# Nanobody variants against a Streptosporangiaceae ATP-binding protein

The target is an ATP-binding protein from Streptosporangiaceae: MKDDGVPAHVTRAARECAFSLADLPDLREYAAAEALRRGMREDAIGDFLVALNEVATNAVTHGSTKARLTIWSEGPALVVAVHDDGPEWRLEGEPGHDPPPEDATSGMGLWVARMLSSDLHVTTGPGGTTVTMRFRVGQG

The starting nanobody, numbered sequentially along the chain, is: QLQLVESGGGLVQAGGSMRLSCAASGSVSGYIMGWHRQAPGKQRELVAAIKGRLTVYDDSVKGRFTISRDNTKNTVYLQMNSLKVEDTAVYYCARDDGKYGSNIYWGQGTQVTVSS

The predicted pose of the binder on its target:
Amino acid sequence: MKDDGVPAHVTRAARECAFSLADLPDLREYAAAEALRRGMREDAIGDFLVALNEVATNAVTHGSTKARLTIWSEGPALVVAVHDDGPEWRLEGEPGHDPPPEDATSGMGLWVARMLSSDLHVTTGPGGTTVTMRFRVGQG
Amino acid sequence: QLQLVESGGGLVQAGGSMRLSCAASGSVSGYIMGWHRQAPGKQRELVAAIKGRLTVYDDSVKGRFTISRDNTKNTVYLQMNSLKVEDTAVYYCARDDGKYGSNIYWGQGTQVTVSS
């Protein structure tokens, strides 16, 4: 293979962090600081943290007690991926694209995260689930 | 006024190990504490950070470096194993006192030089 296809220095730009449910307040504080260092405007931090909180909470409550956060930059985007080793997610549509039914008590987190991010993508399988979000940096 | 004093730097052969210490004149508990490094001609970059039990690493040092702290001694450590020439830099200890990095206290730095 174009042996993973990515030069080593590009992959070294990412920041990685393992976390559990108890770490969520500290994770949010770190992620906010990292987003600011990477150019996110202060007035966008609130929405970023809401989106992150929904995805991160889901990862550590959906059959797994540990998850991993990865943060990196792709041009004008801050990219955040949350991975858990929990059971494969059975999807019937693109998660977070439609608001949940009014009487539903689940699914709102991913819908909210998609509304607050520029893009949200889910990859799921026997190795676990990864939710990847993109946020524009420097936006007003 | 908070002082952060790094120690433990020096010359080491590639493949070797080194432990840096950062002695703080105030608390390290409750803050994001970090190690940053600046190689010649490069911007200062985060290497590792710790908040509570949470530890964060730059991808280039994951698996080789370990950040830790001793709250009773107000000291933060960076254990560096399997050192590479590319790890050569001045290493700085930092305490983030502000909301989201808006007020960071820096140490004076300690030089780490990895020879091939």
């Amino acid at each position: 293979m174009k042996d993973d296809g990515v030069p080593a220095h590009v992959t070294r730009a990412a920041r990685e962090c393992a976390f559990s449910l108890a770490d969520l307040p500290d994770l949010r504080e770190y992620a906010a600081a990292e987003a600011l260092r990477r150019g996110m405007r202060e007035d966008a931090i609130g929405d970023f943290l809401v989106a992150l909180n929904e995805v991160a909470t889901n990862a550590v409550t959906h059959g797994s007690t540990k998850a991993r956060l990865t943060i990196w930059s792709e041009g004008p985007a801050l990219v955040v991926a949350v991975h858990d080793d929990g059971p494969e997610w059975r999807l019937e549509g693109e998660p977070g694209h439609d608001p949940p039914p009014e009487d539903a008590t689940s699914g709102m987190g991913l819908w909210v995260a998609r509304m607050l991010s520029s893009d949200l993508h889910v990859t799921t399988g026997p190795g676990g689930t990864t939710v990847t979000m993109r946020f524009r940096v420097g936006q007003g | 006024q908070l002082q952060l004093v790094e120690s433990g730097g020096g010359l080491v052969q590639a493949g070797g190990s080194m432990r840096l210490s950062c002695a703080a004149s105030g608390s390290v508990s409750g803050y994001i504490m970090g190690w940053h490094r600046q190689a010649p001609g490069k911007q200062r970059e985060l290497v590792a950070a710790i908040k509570g039990r949470l530890t964060v690493y730059d991808d280039s040092v994951k698996g080789r470096f370990t950040i830790s702290r001793d709250n009773t001694k107000n000291t933060v450590y960076l254990q560096m194993n399997s050192l590479k020439v590319e790890d050569t830099a001045v290493y700085y200890c930092a305490r983030d006192d502000g909301k989201y990095g808006s007020n960071i206290y820096w140490g004076q730095g300690t030089q780490v030089t990895v020879s091939s």

All structures and binding outcomes described here are computed predictions, not measurements.

1. In the Lys51Leu variant, predicted recognition of the target is about equal to that of the starting design, our initial reference. The binder's Lys51, in CDR2, forms salt bridges with the target's helical Asp26 and Glu29. Leucine gives these up but lies against both residues. Elsewhere, binder Ile32 shifts from target Glu29 to Tyr30, binder Leu54 also reaches that ring, and some contacts with target Arg15 disappear. The added nonpolar contact may offset the losses. The swap is not kept.

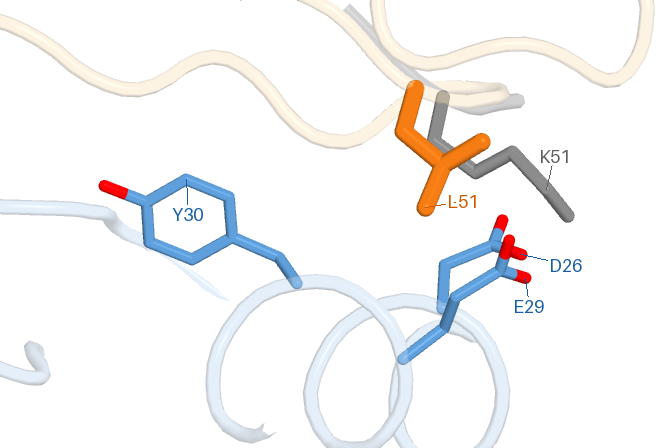
Lys51Leu, with the old side chain in gray, the new one in orange, and target Asp26, Glu29 and Tyr30 in blue. The close-ups each come from a single predicted structure, whose polar contacts are dashed; a bond that most other predictions lack is treated as absent in the text.

2. With Tyr100Leu, in CDR3, predicted binding goes down. The binder's tyrosine rests on a nonpolar patch made of target Ala32, Leu36, Ile45 and Leu49. With leucine, the nanobody cannot be placed reliably on the target, so hydrophobicity alone does not seem to satisfy this position.

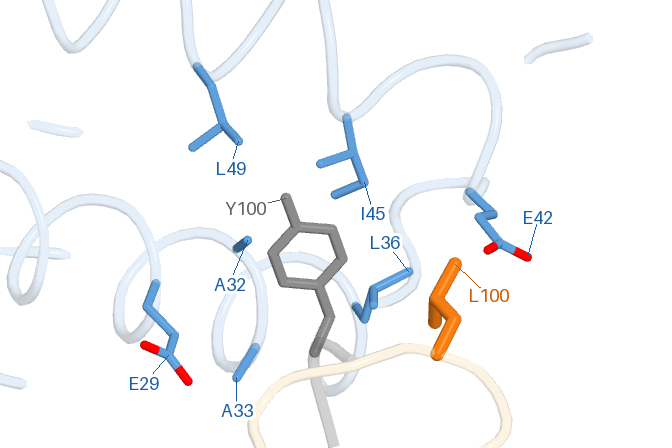
Tyr100Leu laid onto the reference pose, near target Ala32, Leu36, Ile45 and Leu49.

3. For binding to the target, Lys51Ile is predicted to be detrimental. The swap removes the charge that pairs with target Asp26 and Glu29, and no dependable complex emerges. Since leucine is tolerated, charge loss cannot be the whole explanation. Isoleucine branches next to the backbone and may fit this part of CDR2 less comfortably.

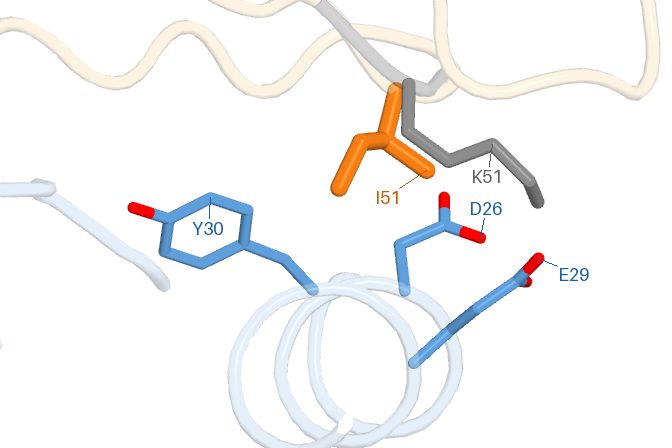
Lys51Ile overlaid on the reference pose, with target Asp26, Glu29 and Tyr30.

4. In silico, Val56Gln should lower affinity for the target. This CDR2 valine sits against target Cys17, on a strand, and Tyr30, on a helix. The variant has no well-defined binding mode, plausibly because a longer, polar side chain is costly to bury between those residues.

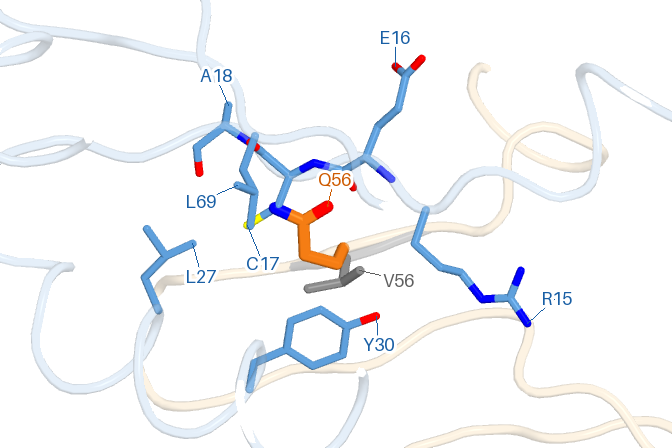
Val56Gln superposed on the reference pose, among target residues including Arg15, Cys17 and Tyr30.

5. In the Ile32Leu variant, modelled recognition is poorer than in the reference. The binder's Ile32, in CDR1, leans on target Glu29, whereas the leucine variant's placement is too uncertain to assign contacts. The side chains are isomers, which suggests that shape matters here.

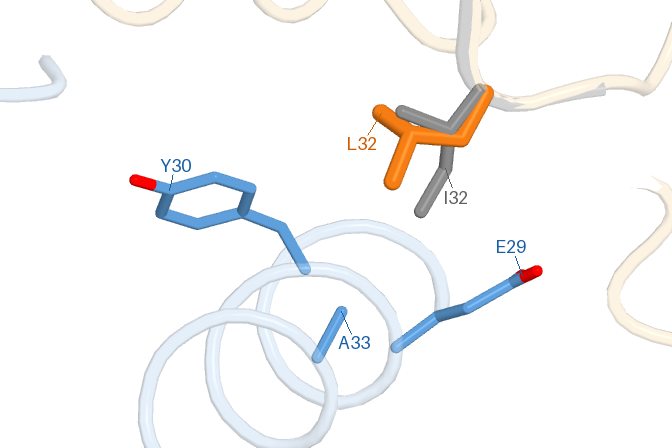
Ile32Leu laid onto the reference pose, beside target Glu29, Tyr30 and Ala33.

6. With Gly52Arg, in CDR2, binding is expected to drop. The glycine only grazes target Asp26. Arginine could in principle pair with that acid, but the variant finds no convincing position on the target. The loop may need glycine's small size or backbone freedom.

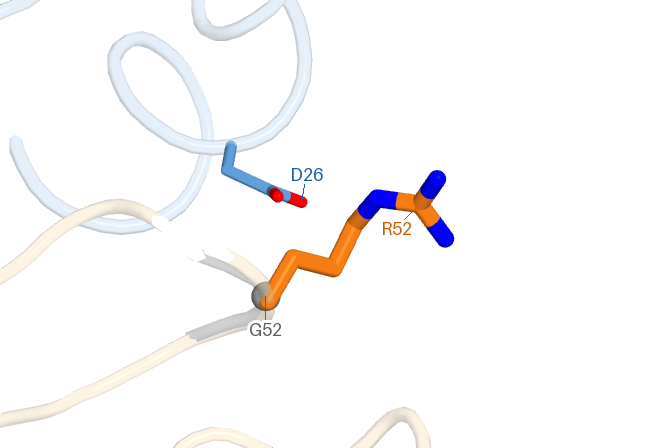
Gly52Arg overlaid on the reference pose, next to target Asp26.

7. The Ile32Arg swap is detrimental to computed binding. It replaces the CDR1 isoleucine touching target Glu29 with a complementary charge, yet the complex becomes uncertain. A compact nonpolar side chain may suit this spot better than a long, charged one.

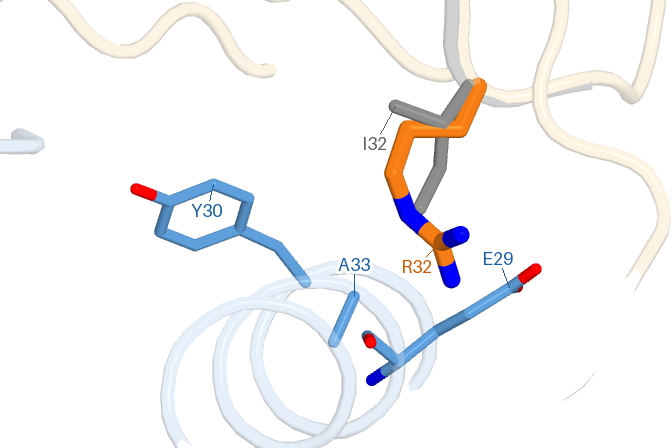
Ile32Arg superposed on the reference pose, with target Glu29, Tyr30 and Ala33.

8. According to the prediction, Asp96Ser should reduce affinity. The binder's Asp96, in CDR3, makes only glancing contact with target Ala33, and the serine variant has no trustworthy placement. So slight a contact does not explain the loss.

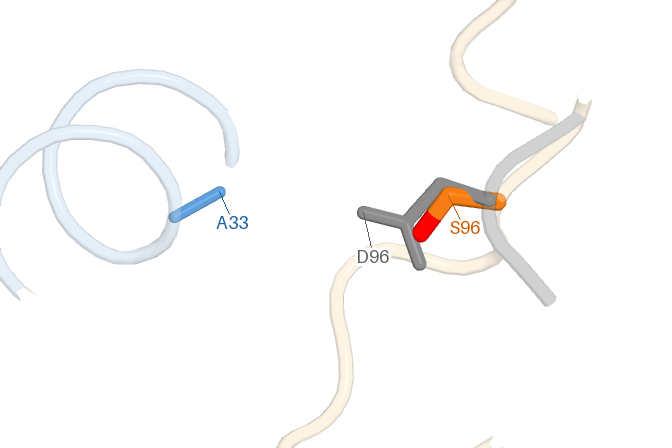
Asp96Ser laid onto the reference pose, near target Ala33.

9. The Asp96Phe variant is predicted to recognize the target less well than the reference does. Phenylalanine offers target Ala33 more nonpolar surface than aspartate, but no reliable complex results. Both a small polar and a large aromatic replacement fare worse, so the negative charge may be what counts.

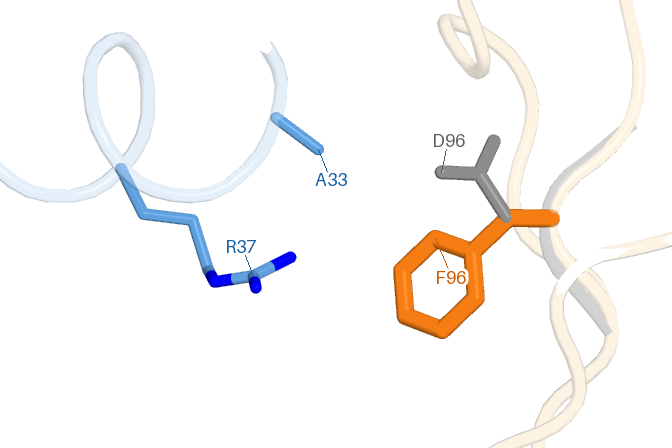
Asp96Phe overlaid on the reference pose, with target Ala33 and Arg37.

10. With Lys51Asn, modelled binding falls, and the starting design remains the reference. Asparagine cannot form lysine's salt bridges to target Asp26 and Glu29, and the binder's orientation is left unresolved. It may lose out because it supplies neither lysine's charge nor leucine's nonpolar surface.

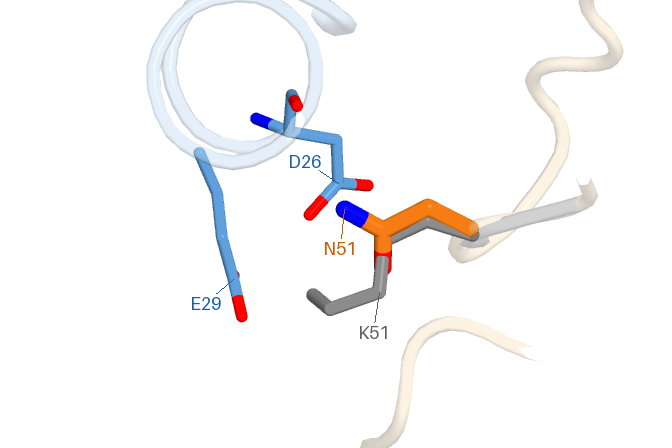
Lys51Asn superposed on the reference pose, beside target Asp26 and Glu29.

11. For predicted binding, Tyr100Ser is strongly beneficial, and this variant becomes the reference. Serine gives up the tyrosine's contact with the nonpolar patch and merely brushes target Leu36 and Glu42. Meanwhile, binder Asp96 gains a salt bridge to target Arg37. A small residue may let CDR3 settle where that pair can form, as the bulkier tyrosine and leucine perhaps do not.

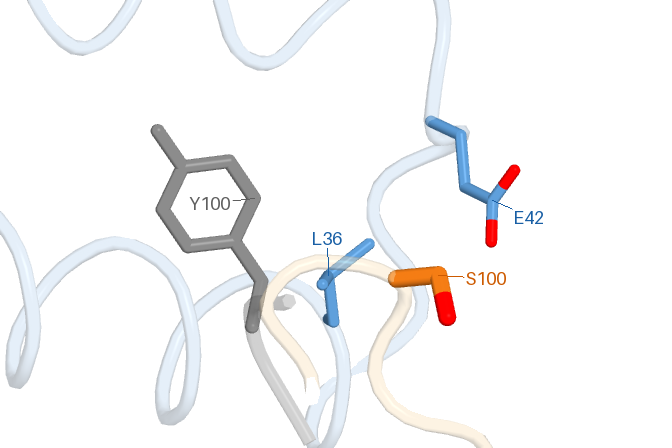
Tyr100Ser with the old binder laid onto the new pose, near target Leu36 and Glu42.

12. In silico, Gly52Leu should lower affinity sharply. Where glycine just reaches target Asp26, leucine adds nonpolar bulk, and the nanobody no longer has a clear placement. Together with the arginine result, this suggests a constraint on space or backbone shape in CDR2.

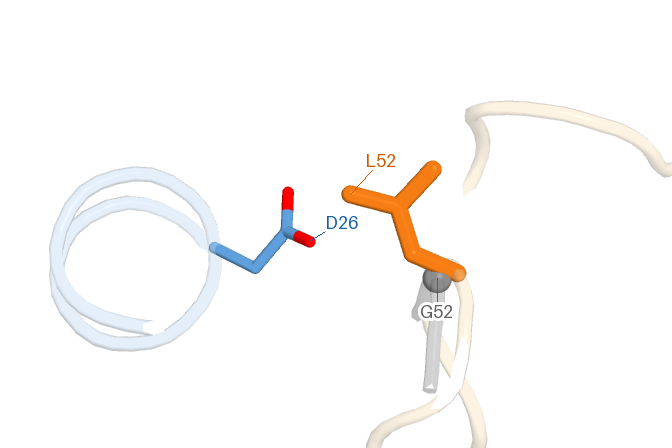
Gly52Leu laid onto the reference pose, next to target Asp26.

13. In the Ser100Asp variant, computed recognition is far poorer than in the reference. The binder's serine lies at the edge of contact with target Leu36 and Glu42, so aspartate would bring a negative charge near a nonpolar side chain and another acid. Repulsion is a reasonable inference, although the variant's complex is too uncertain to show it.

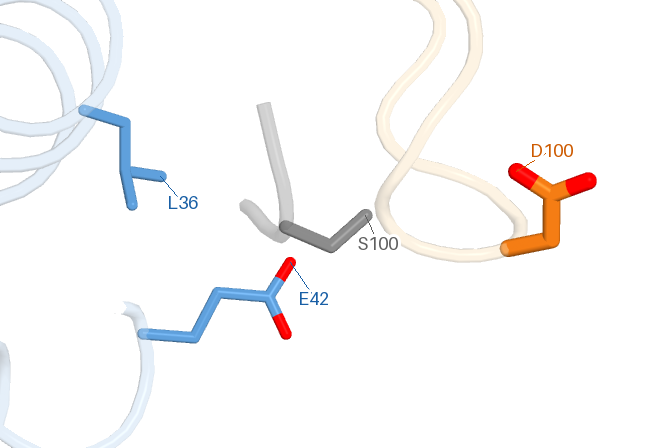
Ser100Asp overlaid on the reference pose, with target Leu36 and Glu42.

14. With Asp96Glu, predicted binding goes up markedly, and the swap joins Ser100 in the new reference. Both acids form a salt bridge with target Arg37, so the contacts alone do not explain the gain. Glutamate's extra methylene may let CDR3 reach the arginine with better geometry or less strain.

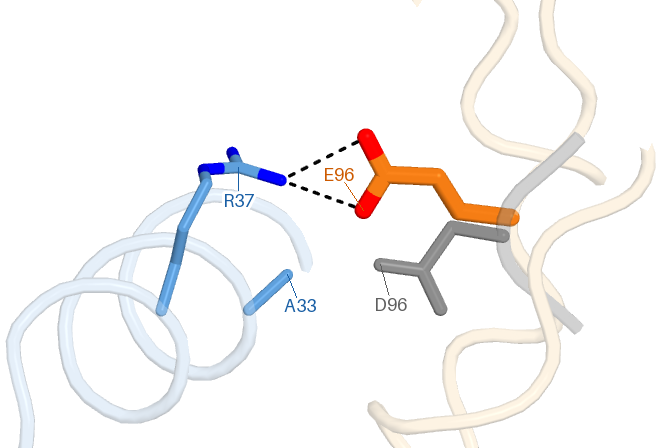
Asp96Glu with target Ala33 and Arg37.

15. For binding to the target, Val56Phe is expected to be highly detrimental. In the reference, this CDR2 valine contacts target Arg15, Cys17 and Tyr30, and phenylalanine keeps only Cys17 and Tyr30. Backbone hydrogen bonds from the binder's framework are lost, between Leu46 and target Arg15 and between Asp59 and target Ala14. Binder Ile32 moves from target Glu29 to Tyr30, while binder Leu54 picks up target Phe19 and Asp23. The large ring seems to lever the framework away from its partners.

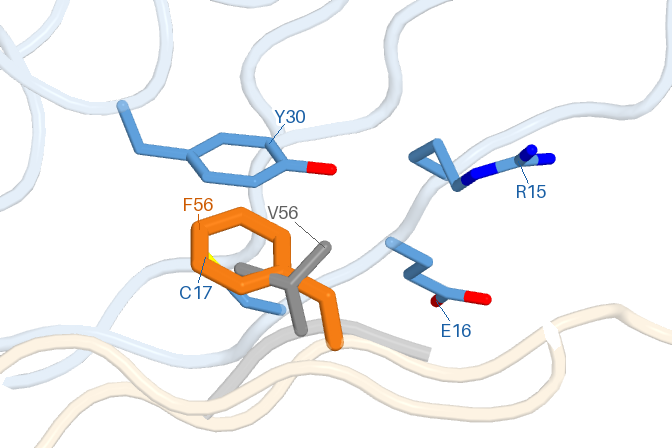
Val56Phe with target Arg15, Glu16, Cys17 and Tyr30.

16. In the model, Ile32Leu, now made alongside Glu96 and Ser100, should weaken affinity. This time the complex is interpretable: the CDR1 side chain trades target Glu29 for Tyr30, while target Arg15 rests against binder Asp58 instead of Val56. A loss in both backgrounds supports a preference for isoleucine's shape.

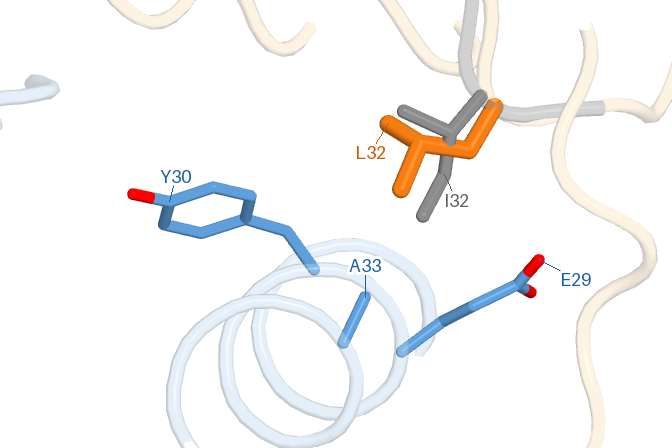
Ile32Leu with target Glu29, Tyr30 and Ala33.

17. In the Leu54Gln variant, predicted recognition is much poorer than in the reference. This CDR2 leucine nestles against target Cys17, Asp26 and Leu27, where strand meets helix. The glutamine variant has no dependable placement, probably because an amide is a poor substitute in a largely nonpolar contact.

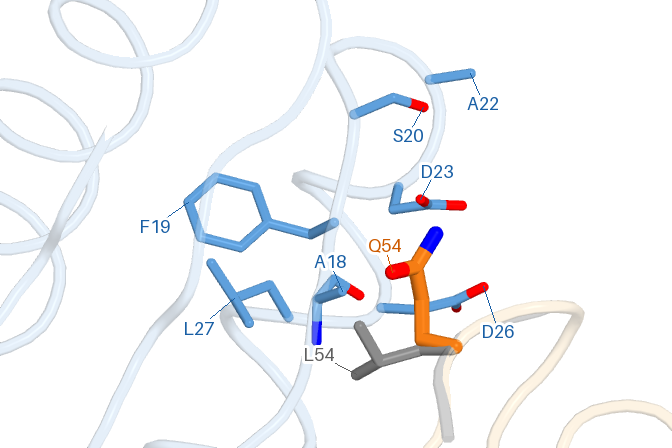
Leu54Gln superposed on the reference pose, among target residues including Phe19, Asp23, Asp26 and Leu27.

The best design of the series is Asp96Glu + Tyr100Ser, which has a confidently modelled interface and is predicted to bind far better than the start: QLQLVESGGGLVQAGGSMRLSCAASGSVSGYIMGWHRQAPGKQRELVAAIKGRLTVYDDSVKGRFTISRDNTKNTVYLQMNSLKVEDTAVYYCAREDGKSGSNIYWGQGTQVTVSS

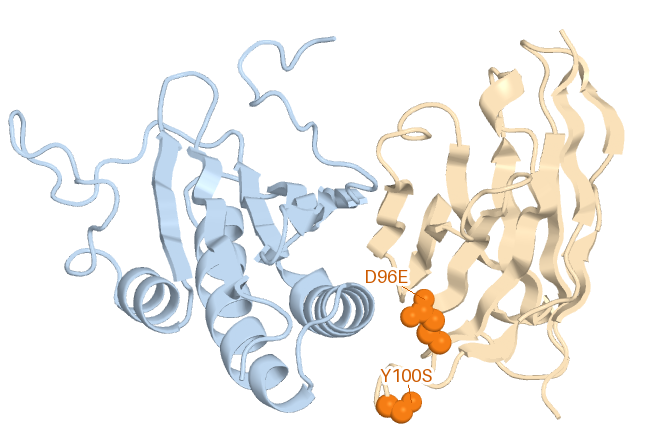
The final complex, with the target in pale blue, the binder in pale orange, and the Asp96Glu + Tyr100Ser side chains as orange spheres.

Against this target, the predictions favor a nonpolar center flanked by complementary charges. Binder Leu54 and Val56 cover the surface around target Cys17, Leu27 and Tyr30, and binder Ile32 rests on target Glu29. Along the helical face, binder Lys51 pairs with target Asp26 and Glu29, although leucine does about as well in the starting background. In CDR3, the preference is for an acid at 96, glutamate over aspartate, to meet target Arg37, and for a small, uncharged serine at 100.

Other modelled contacts come from positions that are never varied, so their preferences are untested. Binder Arg53, Asp58 and Lys62 form salt bridges with target Asp23, Arg15 and Glu16, respectively. The backbones of binder Leu46, Tyr57 and Asp59 hydrogen-bond to target Arg15, Glu16 and Ala14, in that order.

In the binder, the predictions argue against glutamine at 54 or 56, phenylalanine at 56, bulky replacements for Gly52, leucine or arginine at 32, and isoleucine or asparagine at 51. They also disfavor removing the acid at 96, or placing bulk or a negative charge at 100.